A protein surface rich in methionine, leucine and valine poses a problem of fit. These side chains are favorable to bury, but they offer little of the directional chemistry that holds a partner in one orientation. The site considered here, formed by helices and their connecting loops in Stage VI sporulation protein F from a Clostridiales bacterium, is such a surface, and the binder is an antibody Fv.

Target sequence: MEFNPQDMKKMSQIAQRMKGKSEDEVVKELAEMIRSGQGGLTPQKAEQMFQMILPMLSNEQKKKVQKLLKELR

Starting design: VH: QVQLQESGPGLVKPSETLSLTCAVSGYPISGLYVWGWIRQPPGKGLEWIGSIYQFLGPAYNPSLKSRVTISVDTSKNQFSLKLSSVTAADTAVYYCAGGPLFTLSFSNWGQGTLVTVSS VL: QSVLTQPPSVSAAPGQKVTISCSGSSSNSRLYFVSWYQQLPGTAPKLLIYDNNKRPSGIPDRFSGSKSGTSATLGITGLQTGDEADYYCGTLQAGLRYVFGGGTKLEIK

A model of the two together, with the target as the first chain:
């Protein structure tokens, strides 16, 4: 757990915005959260983690992750 | 700070469904977290039951998969466990837990609740 | 059965150091994103190490983690009587399934 209180507040605001949204909208919101650098997370670190878990994912999950990775560029 | 609290019946009859709820405070359940259920039979080790990975969906312990459902209620900021067709082997302390998705670990735990399966 | 093997128990004196191992049970059981949990008697588990070797805020640096392919190690130096607990490794597996090791009881004598 590496998030300070300000990071947790911003993540809570982003999480509230994701309620009831489509998959494409969720992908964009997740990309924005990752780009914001909260909790020490960066697009580069997030991409590394997702690439490492890709072999563990179903085909449907891989498609979701690949959409997110494109959004992060 | 993220806090988790289990609730539900402590006694369940054999063949019935064990049903537990985890209330999450301090963070929206729709956020980038993993939410999971873990159990521990008395005097034994931890057994992962299942998780919901935000964005990626659910995963379940293969030995329990046919009997387990984990659900999320975003309006109540809660997630739940249903374990059907219980036997005495399902007697355990049940923990809900969570953690940031990118740590792929359980950094926040409830206090645990004992569920006994008995006539 | 757990696919992660840990020794059932280890013991040492206060001030000493110990290591606790965690191994995959089959010859291609690579470990990914290894975490370590401490469970003091009568309490919920507590995360000590995540992502193989990272400490959450508040965990002292006398707790350390390392990973090598199919095995992982928790190191504890400067042992204190309050470290007497059960310790579990955990890892992510295919299908996003999580698995805990069988647990190791640390006794301080």
């Amino acid at each position: 757990m590496e998030f300070n209180p300000q990071d947790m507040k911003k993540m809570s605001q982003i999480a509230q915005r994701m309620k009831g949204k489509s998959e494409d909208e969720v992908v964009k919101e997740l990309a924005e959260m990752i780009r914001s650098g909260q909790g020490g997370l960066t697009p580069q670190k997030a991409e590394q983690m997702f690439q490492m878990i890709l072999p563990m994912l179903s085909n449907e999950q891989k498609k979701k992750v690949q959409k997110l990775l494109k959004e992060l560029r | 700070q993220v806090q988790l609290q289990e609730s539900g019946p402590g006694l369940v009859k054999p063949s019935e469904t064990l049903s537990l709820t985890c209330a999450v405070s301090g963070y929206p359940i729709s956020g980038l977290y993993v939410w999971g259920w873990i159990r521990q039979p008395p005097g034994k080790g931890l057994e992962w039951i299942g998780s919901i990975y935000q964005f990626l969906g659910p995963a379940y312990n293969p030995s329990l998969k046919s009997r387990v459902t984990i659900s999320v209620d975003t309006s109540k900021n809660q997630f739940s466990l249903k374990l059907s067709s219980v036997t005495a082997a399902d007697t355990a302390v049940y923990y809900c837990a969570g953690g940031p998705l990118f740590t792929l670990s359980f950094s926040n735990w409830g206090q645990g609740t004992l569920v006994t399966v008995s006539s | 059965q757990s696919v992660l093997t840990q020794p059932p128990s280890v013991s040492a004196a206060p001030g000493q150091k110990v290591t606790i191992s965690c191994s995959g049970s089959s010859s291609n059981s690579r470990l990914y994103f290894v975490s370590w949990y401490q469970q003091l008697p009568g309490t919920a588990p507590k995360l000590l190490i995540y992502d193989n070797n990272k400490r959450p805020s508040g965990i002292p640096d006398r707790f350390s983690g390392s990973k090598s392919g199919t095995s992982a190690t928790l190191g504890i130096t400067g042992l204190q009587t309050g470290d007497e607990a059960d310790y579990y490794c955990g890892t992510l597996q295919a299908g996003l399934r999580y698995v805990f090791g069988g647990g190791t009881k640390l006794e301080i004598k």

Every structure and binding outcome described here comes from computation, and none from experiment. Residues are numbered sequentially along each chain, without an antibody numbering scheme. Each trial alters the baseline, the best design so far, and is compared with it.

Trial 1 combines heavy-chain P28->T and F102->L with light-chain S57->L. In the heavy chain, P28 rests against target S12 and A15, and F102 of CDR-H3 lies among target L41, A46, M49 and F50. The light-chain serine only grazes target E2. Predicted affinity is lower. Heavy-chain T28 gains a hydrogen bond to target Q16, but heavy-chain L102 no longer reaches target A46. Leucine may fill this hydrophobic patch less well than a ring, although the three effects cannot be separated.

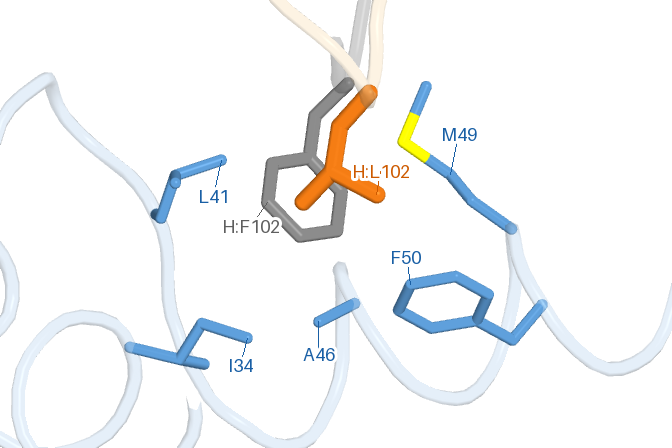
Heavy-chain F102->L beside target L41, A46, M49 and F50, with the old side chain gray, the new one orange and target residues blue. In every panel, a dashed line is a polar contact in that particular model; only those that persist from model to model count as bonds in the text.

Trial 2 makes heavy-chain G31->N, F55->S and L104->G. The glycine brushes target A15, and the leucine touches target M49. The phenylalanine, in CDR-H2, lies against target V27, L30, K64, V65 and L68, with a hydrogen bond from its backbone to that lysine. Predicted affinity falls sharply, and no reliable pose emerges. Stripping away so much nonpolar surface is a likely cause.

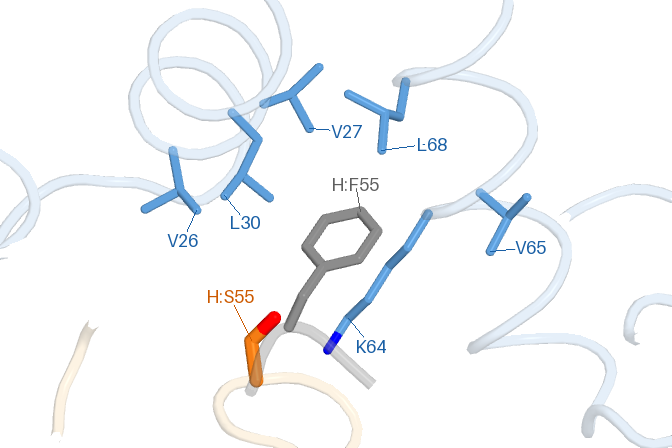
Heavy-chain F55->S, laid onto the baseline pose, with target V27, L30, K64, V65 and L68.

Trial 3 turns to light-chain Y32->L, P56->V and L96->Q. The tyrosine contacts target M56, the proline skims target M1 and E2, and the leucine, in CDR-L3, meets target L57. The result is a large predicted loss, with no dependable model of the complex. A polar amide may be a poor partner for the target's leucine, but either accompanying change could also be responsible.

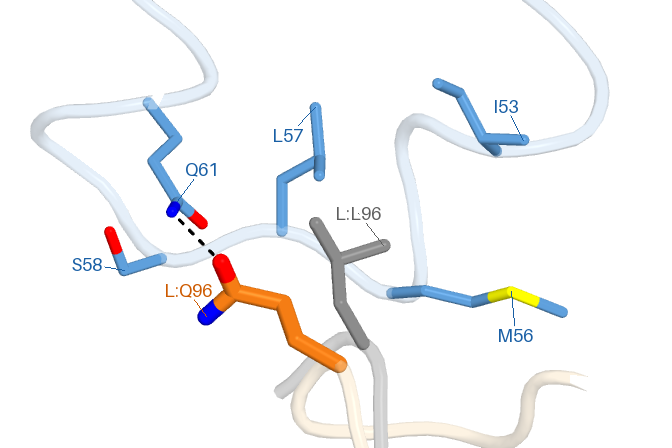
Light-chain L96->Q near target I53, M56, L57 and Q61.

Trial 4 is a single substitution in CDR-L3, light-chain G95->W. The glycine forms a backbone-to-backbone hydrogen bond with target M56. The variant underperforms badly in silico and cannot be placed with confidence. No contacts are available to explain this, though the bulky indole may be hard to accommodate with the rest of the interface as it stands.

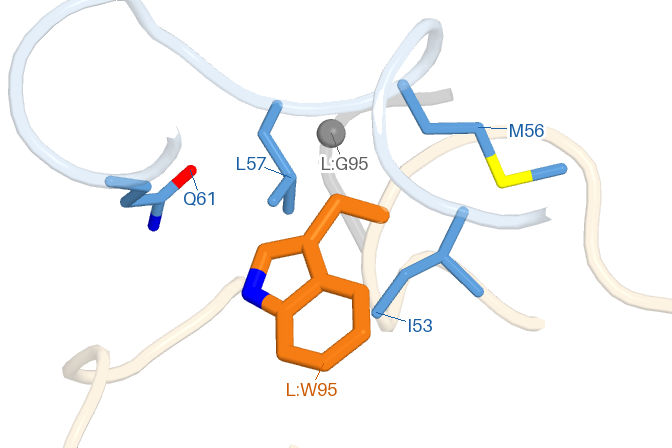
Light-chain G95->W beside target I53, M56, L57 and Q61.

Trial 5 joins the same light-chain G95->W to heavy-chain L101->W and F102->S. In the baseline, still the starting design, heavy-chain L101 has no stable contact, while its neighbor F102 covers target L41, A46, M49 and F50. Predicted affinity rises, and all three substitutions enter the baseline.

The pose shifts. Heavy-chain W101 takes over target L41, M49 and F50, while heavy-chain S102 lies against target G40 and L41 and hydrogen-bonds to the backbone of target G39. Light-chain W95 keeps the backbone bond to target M56 and adds contact with target S58. Heavy-chain Y27 and P28 give up contacts with target M8, M11 and S12. A plausible reading is that CDR-H3 now offers a ring to the hydrophobic patch and a small polar group to the accessible backbone of a glycine-rich loop. The light-chain tryptophan, damaging alone, is at least tolerated here, so its effect depends on context.

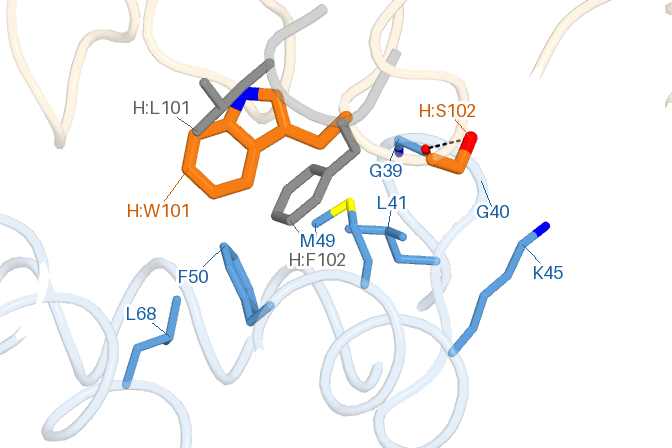
Heavy-chain L101->W and F102->S with target G39, G40, L41, M49 and F50.

Trial 6 pairs heavy-chain W101->G with light-chain Y32->W. The original rings touch target L41, M49 and F50, and target M56, respectively. The predicted effect is strongly negative, and no convincing pose is found. Glycine probably leaves the hydrophobic patch uncovered, although the larger light-chain ring may contribute.

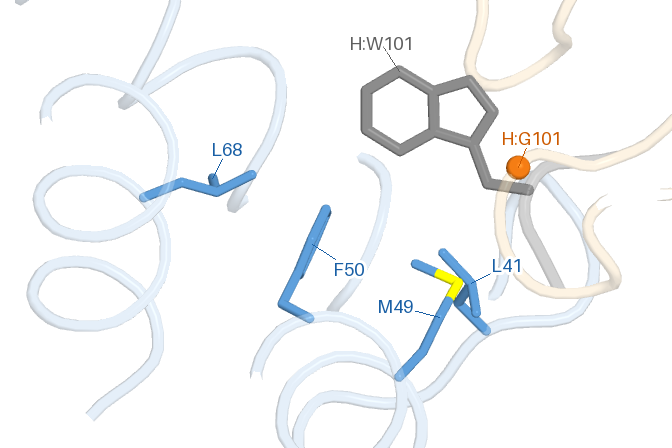
Heavy-chain W101->G, laid onto the baseline pose, with target L41, M49, F50 and L68.

Trial 7 introduces heavy-chain L104->F alone, at a CDR-H3 position that contacts target M49. This brings a predicted gain and is carried forward. The phenylalanine spans target M49 and I53, one helical turn apart, suggesting that a broad ring covers this nonpolar face better than leucine does. Contacts also adjust elsewhere: light-chain W95 reaches target L57 and makes a backbone hydrogen bond to target Q61, while heavy-chain F55 trades target L68 for E23.

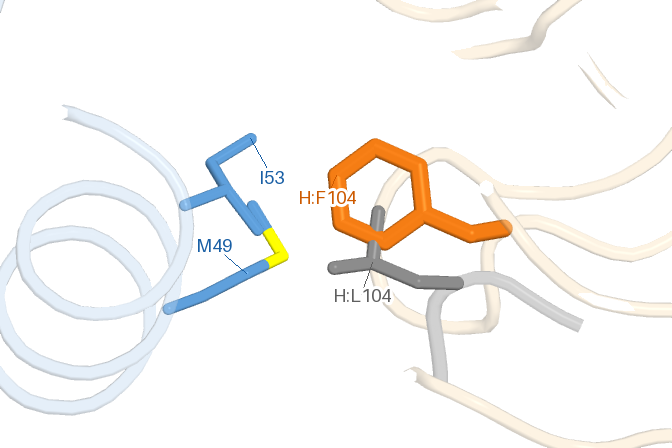
Heavy-chain L104->F against target M49 and I53.

Trial 8 tests heavy-chain L32->N in CDR-H1, where the leucine nestles against target M33, I34 and Q38. Predicted affinity is much lower, and the complex has no trustworthy pose. Asparagine is not far from leucine in size, so polarity is the likely problem: an amide is costly to remove from water and finds few hydrogen-bond partners among methionine and isoleucine side chains.

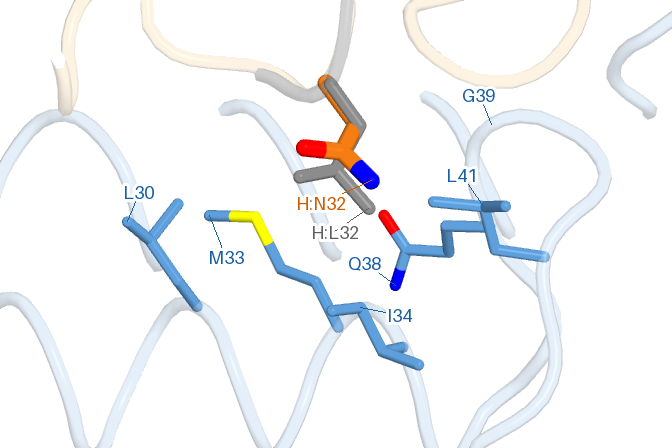
Heavy-chain L32->N, laid onto the baseline pose, with target L30, M33, I34 and Q38.

Trial 9 comprises heavy-chain S30->V and W101->D and light-chain F33->E. The serine lightly touches target M33, the tryptophan contacts target L41 and F50, and the phenylalanine covers target M49, M52 and I53. A large predicted loss follows, with no settled placement of the antibody. Both rings give way to carboxylates, and the cost of burying charge against nonpolar residues is a reasonable explanation.

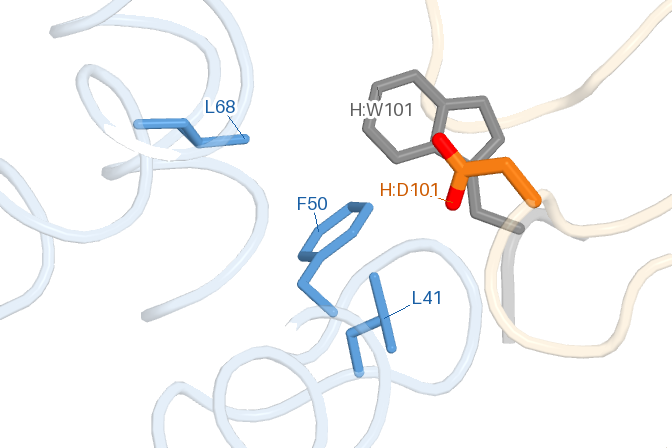
Heavy-chain W101->D, laid onto the baseline pose, with target L41, F50 and L68.

Trial 10 isolates light-chain Y32->A in CDR-L1, where the tyrosine lies on target M52 and M56. Predicted affinity is about unchanged, and the baseline keeps its tyrosine. Alanine still touches target M56, which light-chain L92 now also contacts. Heavy-chain L56 gains target V65, while heavy-chain W101 loses target L41. The tyrosine ring appears dispensable, a reminder that a visible contact need not contribute much.

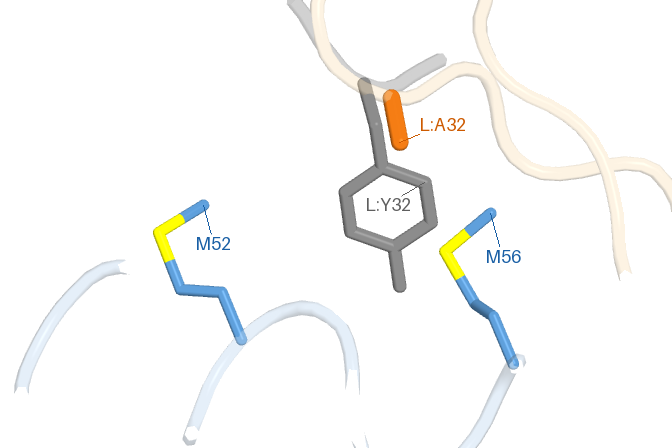
Light-chain Y32->A beside target M52 and M56.

Trial 11 brings together heavy-chain Y27->H and light-chain Y32->V and L96->W. The heavy-chain tyrosine just reaches target G39, the light-chain tyrosine contacts target M52 and M56, and the leucine sits against target L57 and Q61. Predicted affinity falls steeply, leaving no reliable pose. Since light-chain position 32 tolerates alanine and the heavy-chain contact is marginal, crowding by light-chain W96 is a plausible but unproven cause.

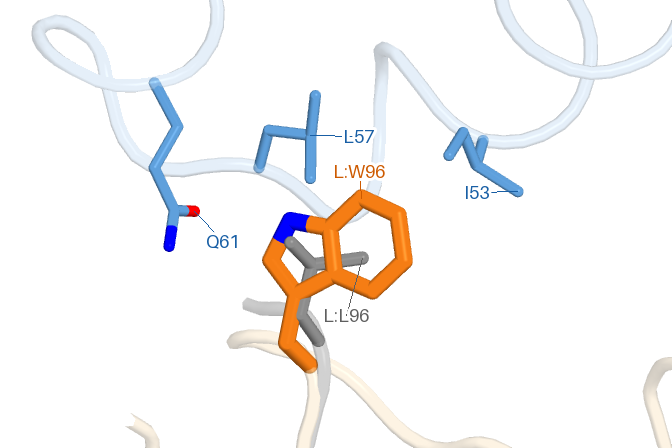
Light-chain L96->W near target I53, L57 and Q61.

Trial 12 makes heavy-chain Y27->L, Y33->V and F104->Y. The first tyrosine grazes target G39, the second has no persistent target contact, and the phenylalanine bridges target M49 and I53. The variant underperforms by a wide margin in silico. Heavy-chain Y104 keeps the same partners, but the pose shifts, and heavy-chain L32 and P100 lose target Q38 and G39, respectively. The added hydroxyl may suit the nonpolar helix poorly, or heavy-chain Y33 may have supported the antibody's own loops. The contacts do not decide between these readings.

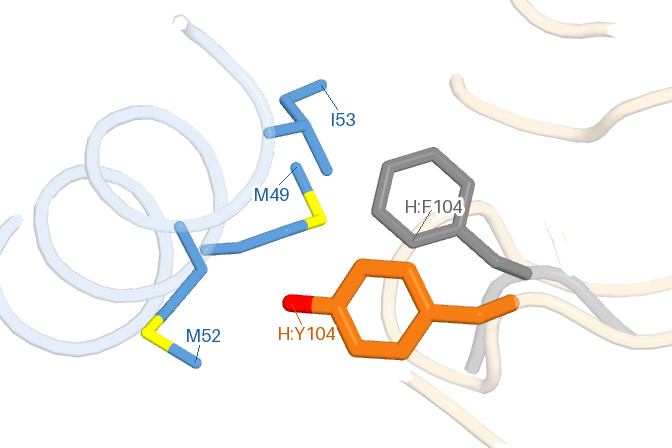
Heavy-chain F104->Y with target M49, M52 and I53, the old binder laid onto the new pose.

Trial 13 pairs heavy-chain Q54->P in CDR-H2 with light-chain Q93->G in CDR-L3. The first glutamine makes no lasting target contact, and the second only brushes target M56. The variant outperforms the baseline in silico and replaces it. Neither new residue adds a contact, but the pose shifts. Heavy-chain L32 gains target L30, heavy-chain F55 exchanges target E23 for L68, and the backbone of heavy-chain L56 hydrogen-bonds to target Q61, which light-chain W95 and L96 release. Proline restricts a backbone and glycine loosens one, so either may act indirectly through loop shape.

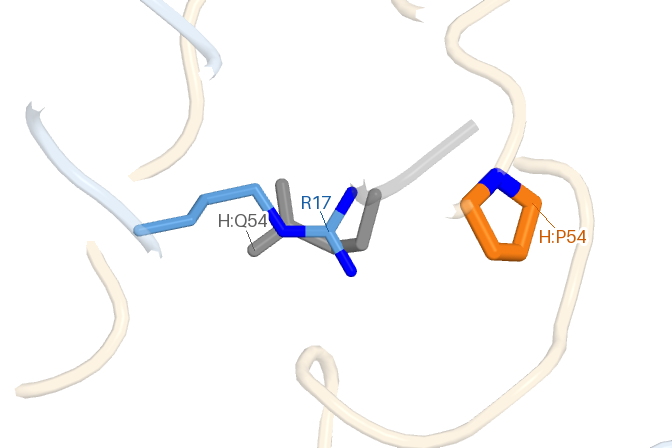
Heavy-chain Q54->P with target R17, the old binder laid onto the new pose.

Trial 14 combines heavy-chain L32->W with light-chain Y32->F. The leucine contacts target L30, M33 and Q38, and the tyrosine target M52 and M56. Predicted affinity is far lower. The tryptophan reaches target L30, M33, I34 and L41, while the phenylalanine retains only target M56. In the shifted pose, heavy-chain P100 and W101 lose target G39 and L41, respectively, and heavy-chain S102 loses its backbone-to-backbone bond with target G39. The indole may win its contacts by displacing CDR-H3, though it is not tested alone.

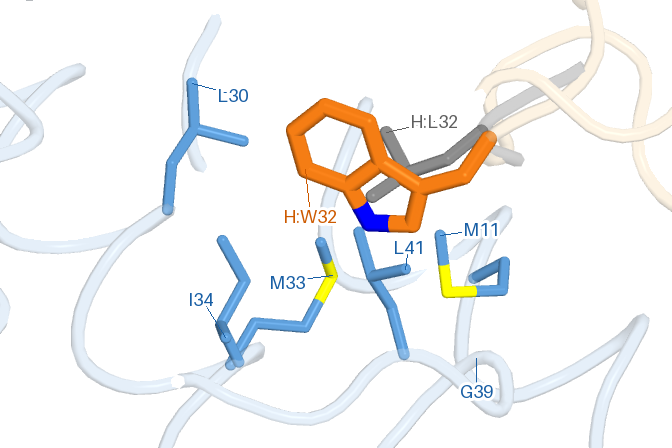
Heavy-chain L32->W with target L30, M33, I34 and L41, the old binder laid onto the new pose.

Trial 15 introduces heavy-chain Y27->F with light-chain Y32->F and F33->S. The heavy-chain tyrosine skims target Q38 and G39. In the light chain, Y32 contacts target M52 and M56, and the adjacent F33 contacts target M52 and I53. The predicted effect is strongly negative. Light-chain F32 extends to target I53, but neither light-chain S33 nor heavy-chain F27 holds a contact, and heavy-chain S102 loses its hydrogen bonds to target G39 and G40. Losing the ring at light-chain position 33 may unsettle the wider interface, although the other changes could share the blame.

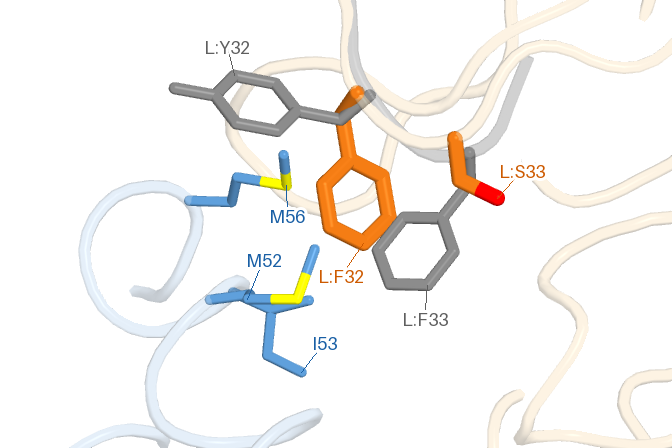
Light-chain Y32->F and F33->S with target M52, I53 and M56, the old binder laid onto the new pose.

The best design overall is that of trial 13, whose predicted affinity is far higher than that of the starting design and whose interface is modelled with confidence. It carries heavy-chain Q54->P, L101->W, F102->S and L104->F, and light-chain Q93->G and G95->W.

Final design: VH: QVQLQESGPGLVKPSETLSLTCAVSGYPISGLYVWGWIRQPPGKGLEWIGSIYPFLGPAYNPSLKSRVTISVDTSKNQFSLKLSSVTAADTAVYYCAGGPWSTFSFSNWGQGTLVTVSS VL: QSVLTQPPSVSAAPGQKVTISCSGSSSNSRLYFVSWYQQLPGTAPKLLIYDNNKRPSGIPDRFSGSKSGTSATLGITGLQTGDEADYYCGTLGAWLRYVFGGGTKLEIK

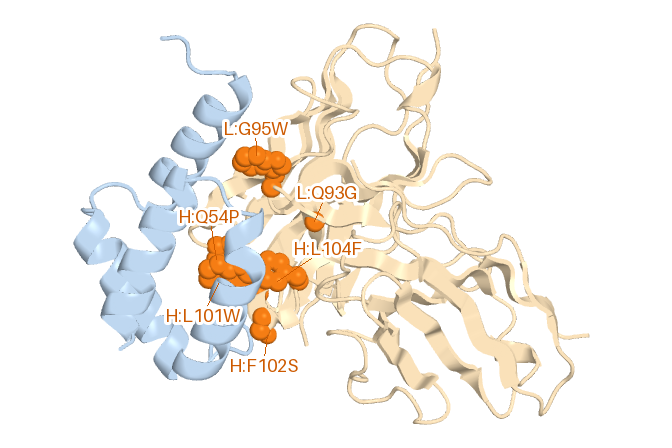
The whole final complex, with the target pale blue, the binder pale orange and side chains that differ from the start as orange spheres.

For this target, the predictions favor nonpolar coverage of the helices together with hydrogen bonds involving the backbone. Aromatic rings supply much of the coverage: heavy-chain F55 on target V26, V27, L30, K64 and L68; heavy-chain W101 on target L41, M49 and F50; heavy-chain F104 on target M49 and I53; and light-chain F33 on target M52 and I53. Medium-sized leucines suit heavy-chain position 32 and light-chain position 96. A small polar residue, heavy-chain S102, suits the backbone of target G39 and G40, while the backbones of heavy-chain F55 and L56 and light-chain W95 bond to target K64, Q61 and M56, respectively. Of these preferences, only those at heavy-chain positions 32 and 104 are supported by single substitutions.

The predictions disfavor variants that replace those rings with small or charged residues, put amides or tryptophan in place of those leucines, or pull CDR-H3 away from the target's glycine-rich loop. Light-chain position 32 can do without its ring, whereas tryptophan at light-chain position 95 is favored only in company with the rearranged CDR-H3.